# Shaping an antibody interface against ribosomal protein eL30

The site considered here poses a mixed chemical problem. A loop presents nonpolar proline, phenylalanine and methionine side chains, while a neighbouring strand and helices offer backbone groups, small hydrophobic patches and basic residues. A binder must cover the nonpolar surface while satisfying the polar groups beside it. The target is the large ribosomal subunit protein eL30 of a Candidatus Bathyarchaeota archaeon, and the binder is an antibody Fv. All structures and binding effects are model predictions, and experiments might show otherwise.

Target sequence: MDVNKAIATTVRTGKVLFGTNNAIRNAKMGKAKLIVVAANCPREIREDIEYYCKLSGVPIAIYKGTSIDLGAVCGKPFMVSALTIREPGDSDILKLTEAANV

Starting design: VH: EVQLQQSGAEIVRSGASVKLSCAASGFSITDYLIHWVKQRPEQGLEWIGWIYPETGDKAYAPKFQGKATMTADTSSNTAYLQLSRLTSEDTAVYFCNGEDQNNETPQESYWGQGTTLTVSS VL: DVLMTQTPLSLPVSLGDQASISCRSSQSLLDKYGMIHLEWYLQKPGQSPKLLIYKGSNRASGVPDRFSGSGSGTDFTLKISRVEAEDLGVYYCFQSLGRIFTFGGGTKLEIK

The predicted pose of the binder on its target:
């Protein structure tokens, strides 16, 4: 799977939210199908996301690029440390829930 | 109703600083990318920069680095533009613009009414 | 920085005519995932700008279908199929590729 293309397709055809605060909120409420976290997400923030994802049963995946790289894949000018996927659209992105990392 | 309300007109001496505000109602600025735009009298639009209040990330046009400082206060739902060391070149109307970053709806763009800044010698 | 060049600077038309405004960027605004980072704005006299077109060709909410955007790469066109009096004002193209954004210089649409 080309993860970058899958993320770009998800943003274009699915439903997503950007940023670590949105990720924490949606992890707490169990309202995400997958949360993707950039490799350089600050450790404290990543651990909070992981904690709430484990409690709510929301899958989490680590994007192997930086927050700048993830932002660019999403077509956004700002850095994206976390991406909340509510709907995958036409992408196969949810196949990442079957793997440890992306 | 979604609205961006900008602060009132300012007359400020050359060399001083000013802080302009852009208050949002009907939505949280944490879901929006906030732009600041300058327009000198009878001139075109100049992009100053964007701030993403959700994370505090921002970027400035090179021309405005050192001149402009963008901040946001999520508790008051207000974005700010500070301009320093004012000169006659800073006399302009300043607009704020908010763009919803959620992709669940057609792209929405809301503009403040503009703030007129006059820099006196 | 990406340079944005609009032509013409002024475009006099008669009501009912087609109008065509050109915008050229100094580098491609098509990213490697197929997204076009170009927008069109209209500023009517005494008003704030308003979004007309985003992502090169998508009409913003409430924009009449007589407005259409086209182009990719570095060459973009805004067309108005039948100009109405309410269309008067200054049109700006705007690039949002990367982190640093740029307005074009503007095109004034005016009635002959």

Numbering is sequential along each chain. Binder residues carry the prefix VH or VL, and unprefixed residues belong to the target. Each round mutates the parent, the best design up to that point.

## 1. VH E104R and VL R99K

The variant with VH E104R and VL R99K looks, in prediction, like neither a better nor a worse binder than the parent. In CDR-H3, VH E104 rests against target K15, whereas arginine finds no lasting partner. In CDR-L3, VL R99 hydrogen-bonds to the P77 backbone, which lysine only grazes. VH N103 also loses its bond to V16. These losses leave the even result unexplained, and the parent stays.

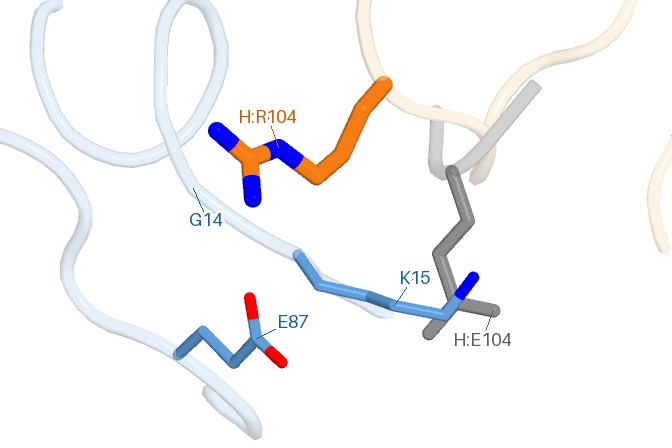
VH E104R, with the old side chain in gray, the new one in orange, and target G14, K15 and E87 in blue. In every panel, a dashed line is a polar contact in that particular model; the text goes by what most predictions agree on, which may be fewer bonds.

## 2. VH Y52N and VH N102Y

With VH Y52N and VH N102Y, the binder is predicted to engage the target far less strongly than the parent. VH Y52, in CDR-H2, originally packs against F78, and VH N102 brushes V16 and L17. The variant cannot be placed reliably, so its contacts are unknown. Either the lost ring or the added bulk could be responsible, and both mutations are dropped.

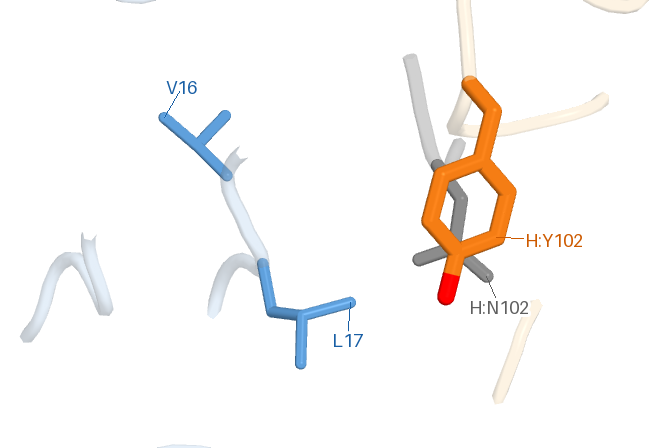
VH N102Y near target V16 and L17, with the variant superimposed on the parent's pose.

## 3. VH N103I and VL Y33D

Against the parent as baseline, VH N103I with VL Y33D lowers predicted affinity. Isoleucine lacks the amide through which VH N103 bonds to the backbone of V11, G14 and V16, and it makes no stable contact. In CDR-L1, VL Y33 covers N4, K5, A8 and V73, whereas the short, charged aspartate just reaches A8. Either loss may matter, and neither mutation is kept.

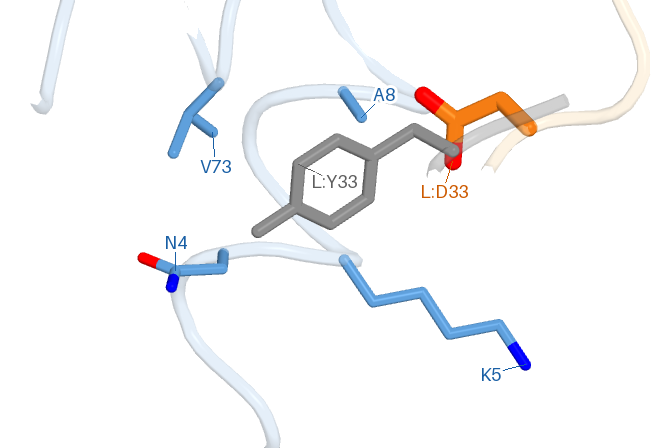
VL Y33D beside target N4, K5, A8 and V73.

## 4. VH L33I

For VH L33I, the prediction is brief: likely no change in binding. The CDR-H1 leucine packs against F78, while isoleucine lightly touches P77 and F78. The position seems to tolerate a differently branched hydrophobic side chain. Leucine is retained.

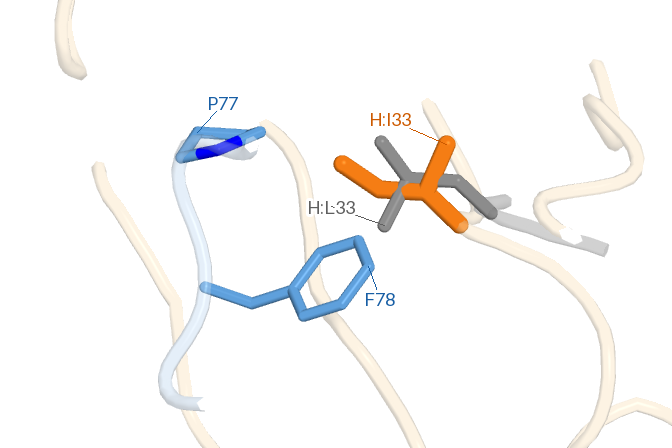
VH L33I beside target P77 and F78.

## 5. VH W50M

Variant VH W50M behaves in the model as a compromised binder. The CDR-H2 tryptophan spans P77 and F78, but methionine keeps only P77, which VH L33 now also contacts. A flexible, narrow chain is probably a poor substitute for a broad ring across this loop. Tryptophan stays.

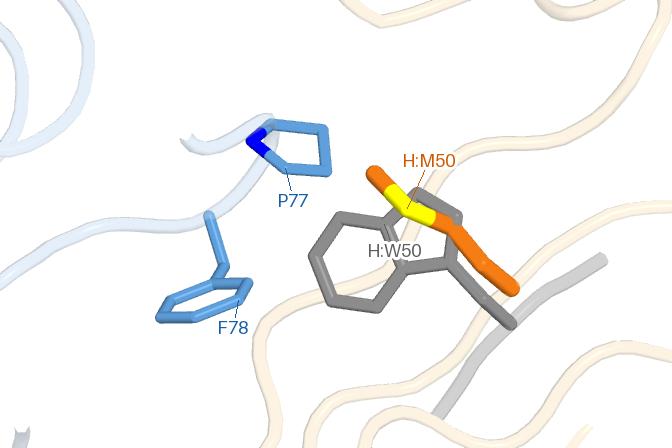
VH W50M beside target P77 and F78.

## 6. VH L33Q and VH D57N

The variant with VH L33Q and VH D57N looks like a far worse binder in prediction. Yet VH Q33 still meets F78, and VH N57 preserves the aspartate's packing on F78 and M79 and its bond to the M79 backbone. Elsewhere, VH E54 loses packing on N21 and VH N103 gains a main-chain bond to V16. These shifts hardly explain so large a drop. Burying a polar amide or removing a negative charge may be costly, and the pair is discarded.

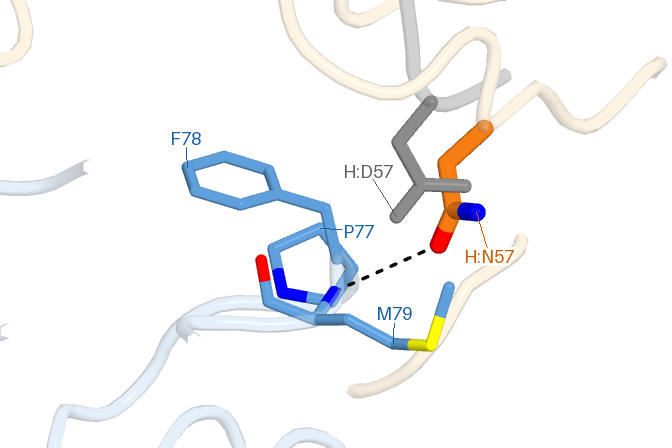
VH D57N beside target P77, F78 and M79.

## 7. VH W50P

The VH W50P variant is expected to engage the target far less strongly than the parent, and it yields no trustworthy pose. Proline removes the ring that covers P77 and F78, as methionine does, and may also distort the binder's backbone. The parent is unchanged.

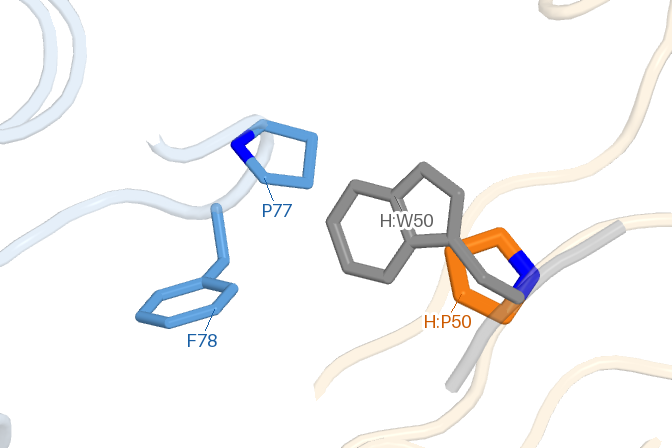
VH W50P near target P77 and F78, with the variant superimposed on the parent's pose.

## 8. VL D31N

Relative to the parent, VL D31N raises predicted affinity. The CDR-L1 aspartate has no persistent contact, and asparagine only skims G75. So light a touch explains little, although a neutral amide may be easier than a carboxylate to shield from water near the target backbone. This variant becomes the parent.

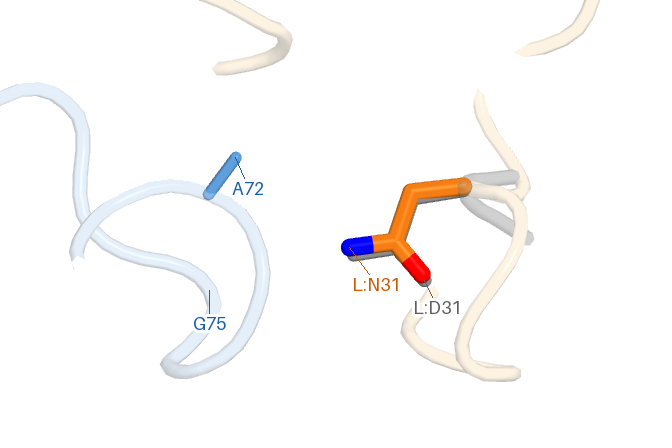
VL D31N near target A72 and G75.

## 9. VH N103T and VL M35F

For VH N103T with VL M35F, the forecast is likely better binding. In CDR-L1, methionine contacts only G75, while phenylalanine extends over A8, V11, R12, C74 and G75, a patch plausibly suited to a flat ring. VH T103 trades the asparagine's bonds to V11 and G14 for packing on V16 and a bond to its backbone. VH D31 gains a bond to N22, while VH Y52 loses one to F18 and VH N102 leaves L17. The credit cannot be divided, and both mutations carry forward.

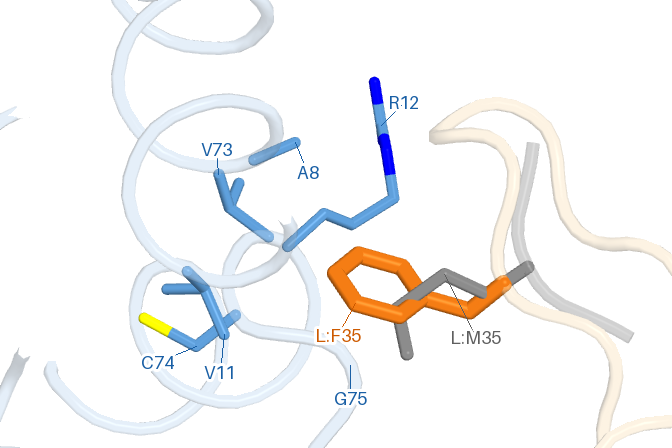
VL M35F among target A8, V11, R12, V73, C74 and G75.

## 10. VH T55N and VH K58T

The variant carrying VH T55N and VH K58T behaves as an improved binder in the model. In CDR-H2, VH T55 merely brushes G19 and M79, whereas the longer asparagine hydrogen-bonds to the M79 backbone. VH position 58 has no steady contact before or after. VH N102 regains L17, and VH T103 adds a main-chain bond to V16. The new bonds are plausible contributors, though shedding a positive charge could also help. Both mutations enter the parent.

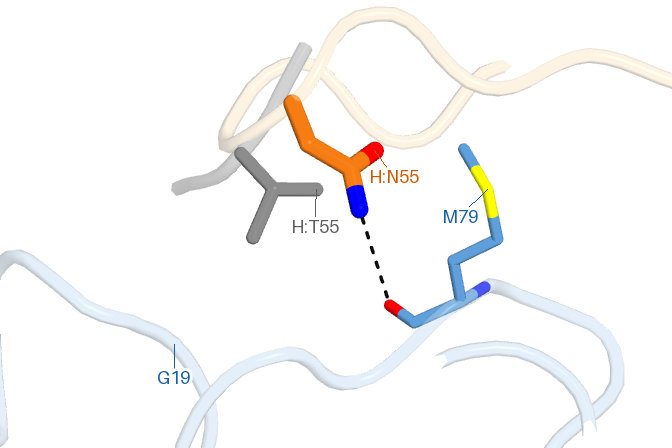
VH T55N beside target G19 and M79.

## 11. VH T103D

The VH T103D variant looks, by computation, like neither a better nor a worse binder. Aspartate gives up the threonine's packing and bonds at V16, and VH D31 loses its bond to N22. However, VH N102 now bonds to the F18 backbone, and VH E104 moves its salt bridge from R86 to K15. CDR-H3 apparently compensates with other partners. Threonine is retained.

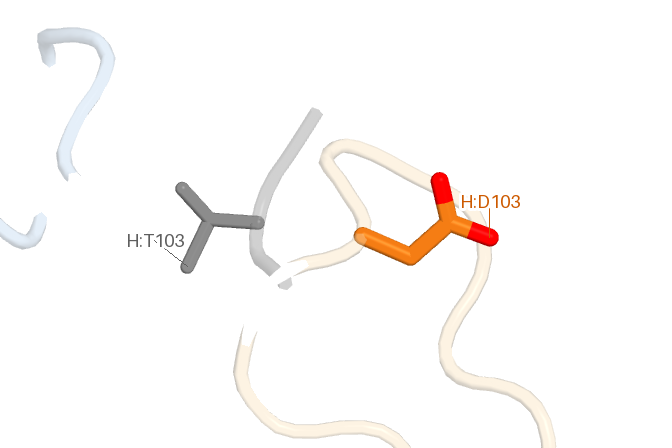
VH T103D, with the parent superimposed on the variant's pose and no target residue near enough to draw.

## 12. VH Y52H and VL F35M

With VH Y52H and VL F35M, the binder is predicted to engage the target less strongly. Histidine still packs against F78, as tyrosine does, but the restored methionine abandons the phenylalanine's broad patch and only grazes R12. Contacts with N22 and L17 and the main-chain bond to V16 also disappear. The result fits a role for VL F35, but the smaller, more polar VH H52 may share responsibility. Neither mutation is kept.

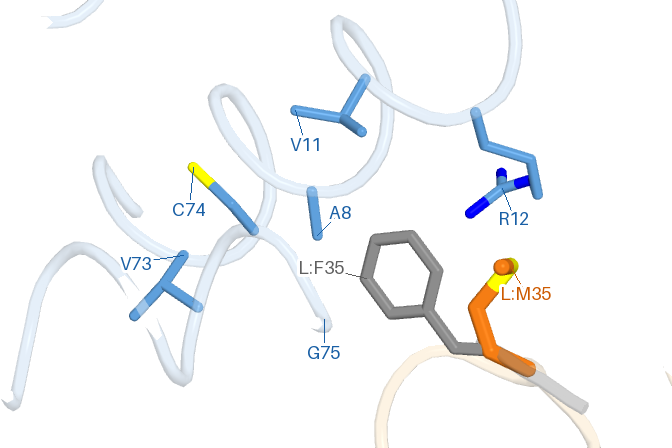
VL F35M among target A8, V11, R12, V73, C74 and G75.

## 13. VH N55W and VL G98L

Compared with the parent, VH N55W with VL G98L sharply lowers predicted affinity. Tryptophan exchanges the bond to the M79 backbone for packing on T20 and S81. In CDR-L3, leucine touches P77 as faintly as glycine does. The lost bond, crowding, or strain from replacing a flexible glycine could each contribute. Both mutations are dropped.

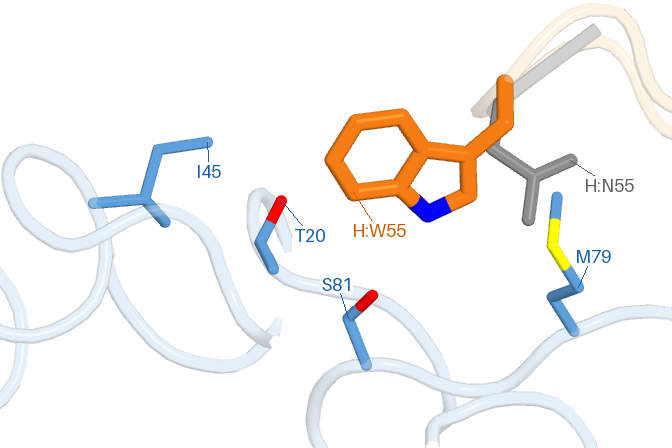
VH N55W near target T20, I45, M79 and S81.

## 14. VH I34M and VH Q107P

For VH I34M with VH Q107P, the expectation is no change in binding. Neither the CDR-H1 position nor the CDR-H3 position holds a contact with the target, before or after mutation, which probably explains the tolerance. The parent stays.

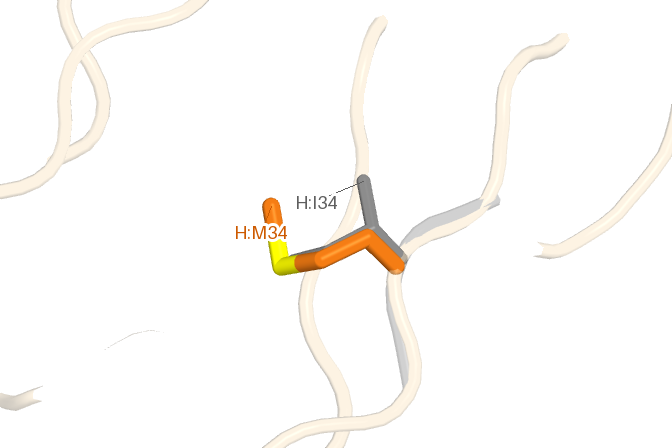
VH I34M, with no target residue near enough to draw.

## 15. VH Y52S

Variant VH Y52S behaves as a compromised binder in prediction. Serine still contacts F78 but offers much less surface than tyrosine, and VH E54 loses its hydrogen bond to N21. This single mutation suggests that the large ring matters, consistent with the paired asparagine and histidine variants. Tyrosine is retained.

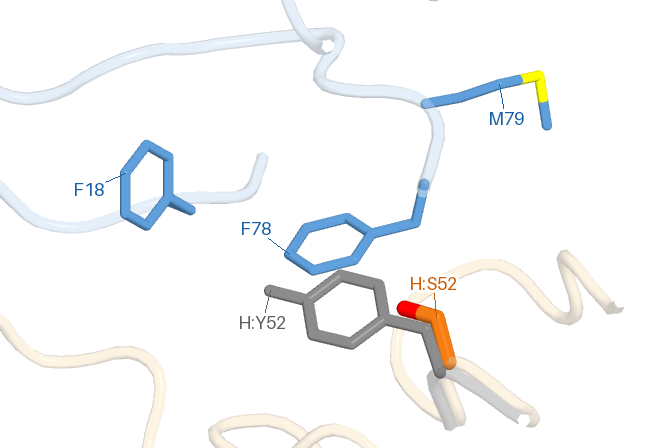
VH Y52S beside target F18, F78 and M79.

## The resulting design

The best design overall comes from round 10 and carries VH T55N, VH K58T, VH N103T, VL D31N and VL M35F. It is predicted to bind far better than the starting design, with a confidently modelled interface.

Final design: VH: EVQLQQSGAEIVRSGASVKLSCAASGFSITDYLIHWVKQRPEQGLEWIGWIYPENGDTAYAPKFQGKATMTADTSSNTAYLQLSRLTSEDTAVYFCNGEDQNTETPQESYWGQGTTLTVSS VL: DVLMTQTPLSLPVSLGDQASISCRSSQSLLNKYGFIHLEWYLQKPGQSPKLLIYKGSNRASGVPDRFSGSGSGTDFTLKISRVEAEDLGVYYCFQSLGRIFTFGGGTKLEIK

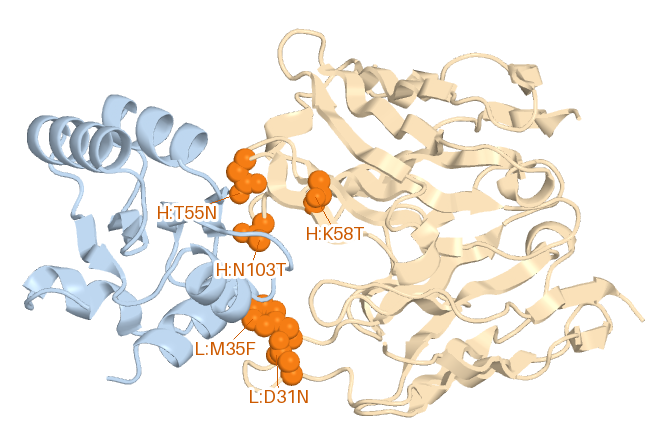
The final complex, with the target in pale blue, the binder in pale orange, and side chains that differ from the start as orange spheres.

## What the target asks of a binder

The predictions favor large aromatic side chains around target P77 and F78. VH W50 and VH Y52 have the clearest support, while VH position 33 accepts leucine or isoleucine. On the neighbouring helical surface, they favor the rings of VL Y33 and VL F35, although the evidence comes from paired mutations.

Around these patches, the favored design uses compact polar residues: VH N55 and VH D57 bond to the M79 backbone, and neutral VL N31 lies near G75. VH T103 and VH E104 meet the strand at V16 and K15, but these contacts appear more negotiable.

The predictions argue against shrinking the aromatic residues, and especially against proline at VH position 50. With less certainty, since each change has a companion, they also disfavor bulk at VH positions 55 and 102 or VL position 98, glutamine at VH position 33, and loss of the charge on VH D57.